Fitting a nanobody to an Hpt domain

The surface this nanobody covers is built from helices and mixes charged side chains with nonpolar ones. It belongs to the target, an Hpt domain-containing protein from Hyphomicrobiales. Every structure and outcome here is a computed prediction, untested by experiment.

Target sequence: MPIDMQALEKLKRVMGGGDEDLRELIESFLEEAPTLITALEHAYAEADHAGARRAAHSLKSNARDMGAMELGETCACIEGCYVAGNLPAASDIGRAKALHAQAAIELSSMLRRGA

Starting nanobody: QVQLVESGGGLVQPGGSLRLSCAASGSDFIFLKAGWYRQAPGKQRELVAHIRLAGRINYADSVKGRFTISRDNAKNTVYLQMNSLKPEDTAVYYCNERFLVITAGPDNSATVTDSWGQGTQVTVSS

Here is the predicted structure of the unmutated complex.
Amino acid sequence: MPIDMQALEKLKRVMGGGDEDLRELIESFLEEAPTLITALEHAYAEADHAGARRAAHSLKSNARDMGAMELGETCACIEGCYVAGNLPAASDIGRAKALHAQAAIELSSMLRRGA
Amino acid sequence: QVQLVESGGGLVQPGGSLRLSCAASGSDFIFLKAGWYRQAPGKQRELVAHIRLAGRINYADSVKGRFTISRDNAKNTVYLQMNSLKPEDTAVYYCNERFLVITAGPDNSATVTDSWGQGTQVTVSS
């Protein structure tokens, strides 16, 4: 999944243009997003609809900020299912996991090159 | 799984130097952060130095200016250069590293894993 570089440049500008601050935000996403994915998956499997909705909401926002737009869109759809009183498909959860793993590879590669 | 191999401990006189190494091996991992911790007998384990993927470094006050943490990305190895050693630095030193482990296949996932080294003794004796 390609990372939207304009989203990252926007985030960098909001933070005053510092590469170090952007790199630290990318690092924080790499460390925290796996926890949100696990929480989403666990809450879905246990029919904790409120927990699943909260995890999807957080993932949507964090992913869009990092330029992981397909992950953000997938999480928005998952959140939208719960808002409408419906269950997302198990395949939607699996897609979110796969997109997160792809985003993590790309974002970590950016940190290695920029270091 | 990611395995950590520590080396570089030993016996040294006050004022001496040692260099600890923590080499990570395995496949399909992304380094996130590493720390050196130490534990003297009867005391709690304490942070000595910490380095993150983005480059931020922290030192305990007691070692600032004497110890330097660094990482060689190509070798996946974290170092602790210890200079001007004092008897108070005597402890077992442990490396701890955090990784993002990527699993390929239909169930692609990225999970955070913490690993600890076995510990290496540093003794500063007058």

Residues are numbered sequentially along each chain, with no antibody numbering scheme. At the start, the binder's K33, R52 and R98 form salt bridges with target E31, its R52 also pairs with target E27, and its R56 with target E24. The binder's CDR3 loop lies against target P34, A98 and I105. Each design is made from the running best and compared with it, and its replacements, always in the binder, are carried forward only if it wins.

1. Problem: The V112P variant and the running best, here the starting nanobody, are predicted to bind about equally. True or false? Solution: False; the variant is predicted to bind worse. V112, in CDR3, rests against target P34, but with proline there the variant cannot be placed reliably on the target. Proline restricts the backbone and has no amide hydrogen, so it may disturb the loop's shape.

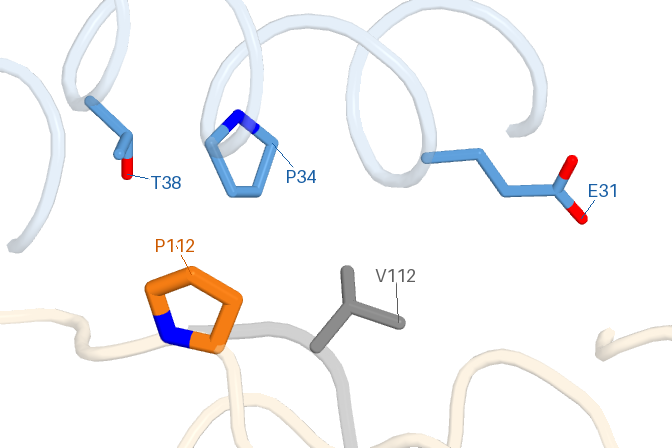
V112P beside target E31, P34 and T38, with the old side chain gray, the new one orange and target residues blue, as in the other close-ups. Throughout, dashed lines are the polar contacts of just the one model drawn; some don't hold up in repeat predictions, and the text doesn't count them.

2. Problem: What is the predicted net effect on binding of R52N/L100Q? Solution: A net loss. R52, in CDR2, forms salt bridges with target E27 and E31, while L100, in CDR3, touches target P34. The variant's position on the target is uncertain. Losing a positive charge beside glutamates could hurt, as could making a nonpolar contact polar, and this design cannot separate the two.

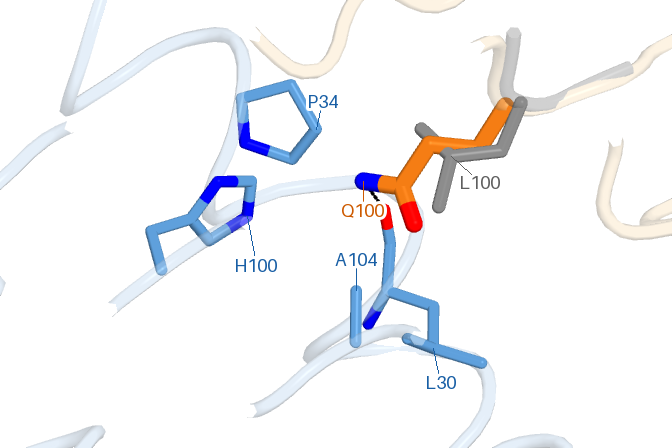
L100Q with target L30, P34, H100 and A104.

3. Problem: Could you say whether L53I is expected to be favourable for binding? Solution: Yes, strongly favourable. L53, in CDR2, touches target L111 and makes a backbone hydrogen bond to target E27. Isoleucine gives up that bond but nestles against target E27, S108 and L111. Elsewhere, the binder's framework residue N73 reaches target R112, and its R98 loses the salt bridge to target E31. Isoleucine branches closer to the backbone than leucine, which probably fits this spot better. The L53I variant becomes the running best.

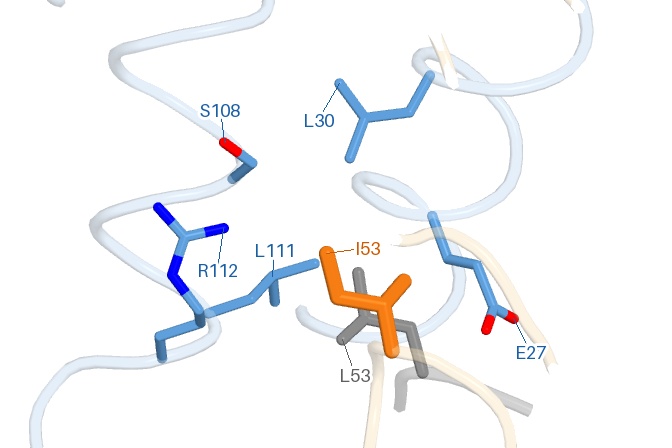
L53I with target E27, L30, S108, L111 and R112.

4. Problem: Suppose someone swaps in V101I. Would that be a predicted upgrade for binding? Solution: No, a large downgrade. Neither valine nor isoleucine at this CDR3 position keeps a steady contact with the target. Yet binder I30 loses its contact with target A104, and binder N73 leaves target R112. The effect may be indirect, through loop shape, but the contacts do not reveal a cause.

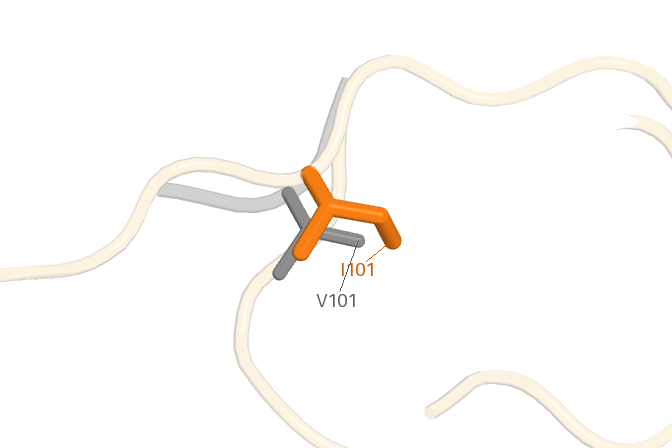
V101I, with no target residue near enough to be drawn.

5. Problem: The I30Q variant and the running best are expected to bind about equally. True or false? Solution: False; the variant is expected to bind far worse. In the running best, I30 of CDR1 lies against target A104 and I105. With glutamine, no dependable binding arrangement emerges. A polar amide is plausibly a poor partner for those nonpolar side chains.

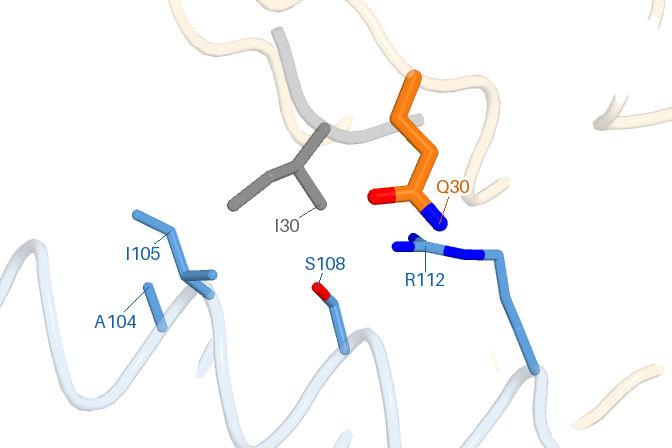
I30Q, laid onto the earlier design's pose, with target A104, I105, S108 and R112.

6. Problem: What is the computed net effect on binding when the running best is given I30Y? Solution: A large net loss. Tyrosine puts a broad ring where isoleucine meets target A104 and I105, and the variant's placement is again in doubt. The ring offers plenty of nonpolar surface, so its size or shape may be the obstacle.

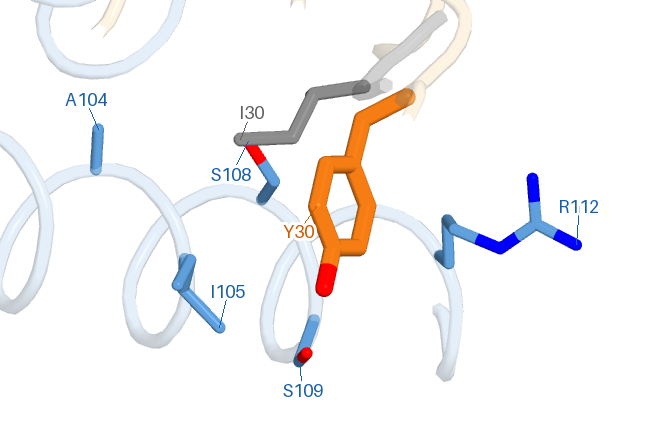
I30Y with target A104, I105, S108, S109 and R112.

7. Problem: Is L32N predicted to be a favourable change for binding? Solution: No, very unfavourable. The binder's L32, in CDR1, meets target L30, leucine against leucine. Asparagine is shorter and polar, and probably cannot reproduce that hydrophobic contact, although the variant's pose is too uncertain to show this.

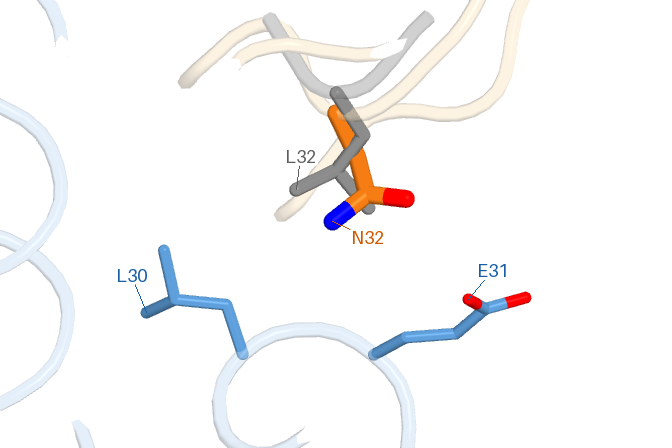
L32N with target L30 and E31.

8. Problem: Suppose L32F/R56N is swapped in. Would predicted binding get an upgrade? Solution: No, a steep downgrade. Phenylalanine brings a rigid ring to the contact with target L30, while asparagine removes the CDR2 charge that pairs with target E24. The resulting complex is poorly defined, and either replacement or both could be responsible.

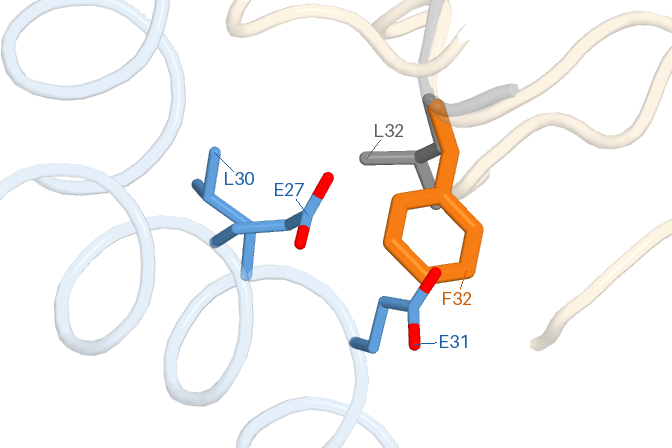
L32F, laid onto the earlier design's pose, with target E27, L30 and E31.

9. Problem: The A54V/A110S variant is predicted to bind about as well as the running best. True or false? Solution: False; it is predicted to bind much worse. A54, in CDR2, sits tight against target R23 and E27, making backbone hydrogen bonds to both. A110, in CDR3, touches target A101. The variant has no trustworthy pose. Valine may crowd the first site and serine may be too polar for the second, but neither is tested alone.

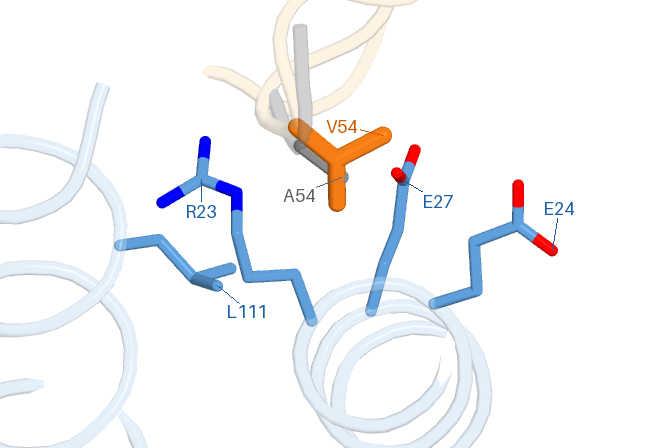
A54V with target R23, E24, E27 and L111.

10. Problem: What net effect on binding is expected from L32Y? Solution: A large net loss. The leucine that meets target L30 gives way to an aromatic ring, and the variant finds no clear seat on the target. Since both smaller asparagine and larger tyrosine fare badly on their own, this position seems to need leucine's size as well as its nonpolar character.

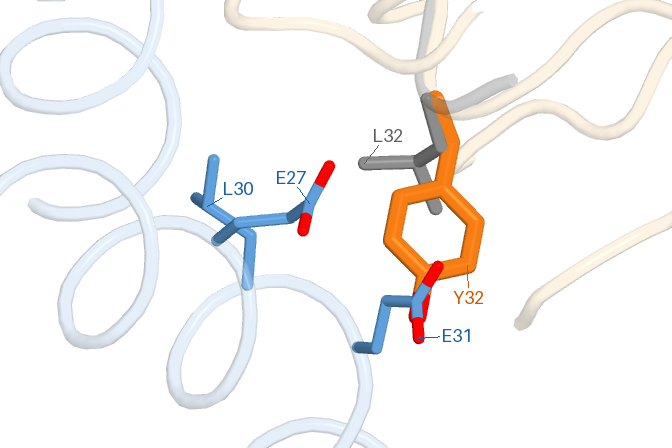
L32Y, laid onto the earlier design's pose, with target E27, L30 and E31.

11. Problem: Could you say whether S109Q is a favourable change for predicted binding? Solution: No, unfavourable. The binder's S109, in CDR3, only grazes target K97 and A101, whereas the longer glutamine settles against that lysine. The contacts do not explain the loss, and they show that a firmer local contact need not improve the design.

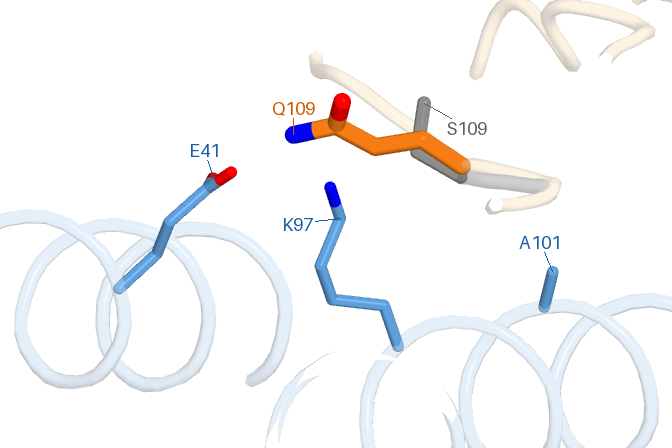
S109Q with target E41, K97 and A101.

12. Problem: Suppose someone makes I30N/S109Q. Would that be an expected upgrade for binding? Solution: No, a major downgrade. Binder N30 leaves target A104 and I105 to touch target S108 and hydrogen-bond to target R112, while binder Q109 again meets target K97. Other binder residues shift: L100 moves from target P34 to A104, V112 touches target E31, R98 regains its salt bridge there, and N73 loses target R112. S109Q alone costs less, which suggests that I30N adds to the damage despite its hydrogen bond.

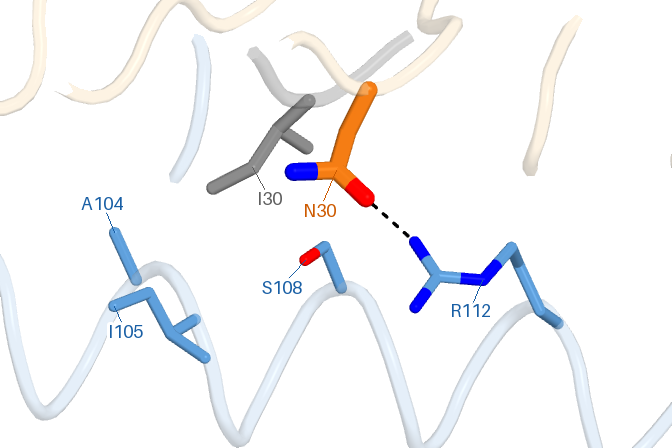
I30N with target A104, I105, S108 and R112.

13. Problem: The I30L variant and the running best have about equal predicted binding. True or false? Solution: False; the variant is predicted to bind far worse. Leucine matches isoleucine in size and is similarly hydrophobic, yet this variant cannot be positioned with any assurance. Together with glutamine, tyrosine and asparagine, it suggests that the contact with target A104 and I105 depends on isoleucine's particular shape.

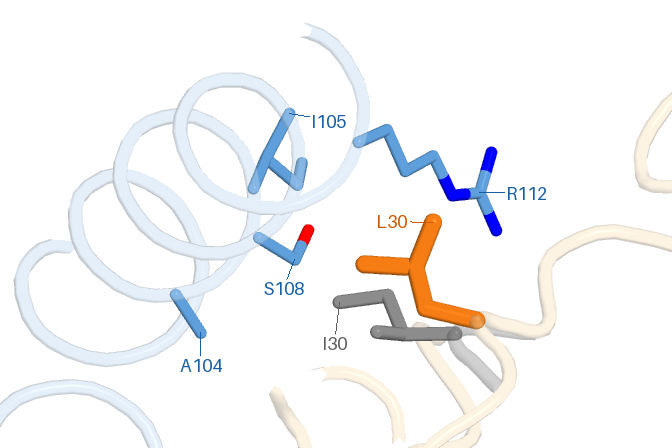
I30L with target A104, I105, S108 and R112.

14. Problem: What is the predicted net effect on binding of R56F/A110I? Solution: A net gain. Binder position 56 trades its salt bridge with target E24 for a ring lying against target E20 and E24. At binder position 110, where alanine touches only target A101, isoleucine also reaches target P34 and H100. The binder's R98 recovers its salt bridge with target E31, and its L100 leaves target P34. Broader nonpolar contact may explain the gain, but neither replacement can be credited alone. Both join L53I in the running best.

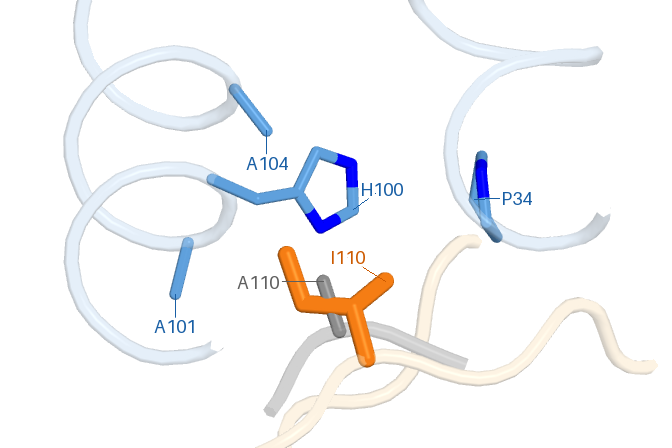
A110I with target P34, H100, A101 and A104.

15. Problem: Is N108I expected to be a favourable change for binding? Solution: Yes, favourable. The binder's N108, in CDR3, just brushes target K97 and A98. Isoleucine presses against target A98 and A101, and binder I53 gains a backbone hydrogen bond to target R23. The small alanines probably leave a nonpolar surface that isoleucine covers better than an amide does. This variant becomes the running best.

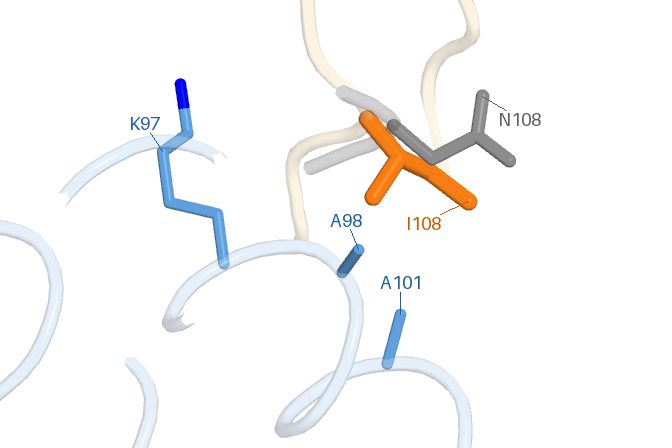
N108I with target K97, A98 and A101.

The overall best carries L53I/R56F/N108I/A110I. It is predicted to bind far better than the starting nanobody, and its interface is modelled with confidence.

Final nanobody: QVQLVESGGGLVQPGGSLRLSCAASGSDFIFLKAGWYRQAPGKQRELVAHIRIAGFINYADSVKGRFTISRDNAKNTVYLQMNSLKPEDTAVYYCNERFLVITAGPDISITVTDSWGQGTQVTVSS

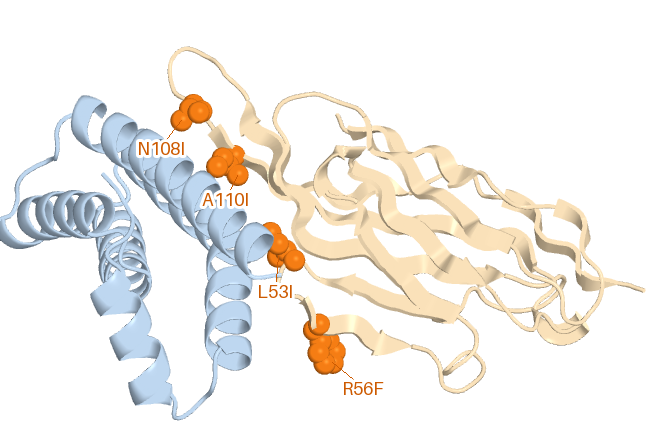
The whole final complex, with the target pale blue, the binder pale orange and the side chains that differ from the start shown as orange spheres.

On the nonpolar parts of this target, the predictions favor aliphatic side chains of the proper shape. That means binder I30 against target I105 and S108, L32 against target L30, and I53 against target E27, S108 and L111. In CDR3 they favor I108 over target A98 and A101, alongside I110 and V112 at target P34 and I102 at target I105.

Facing target E24, E27 and E31, the favored design keeps the positive charges of binder K33, R52 and R98, and its small A54 lets the backbone hydrogen-bond to target R23 and E27. Arginine at binder position 56 appears dispensable, at least alongside I110, though F56 shows no steady contact in the final complex.

The predictions argue against polar or aromatic replacements at binder positions 30 and 32, proline at 112 and glutamine at 109. They also urge caution with seemingly mild changes, since both I30L and V101I bring large predicted losses.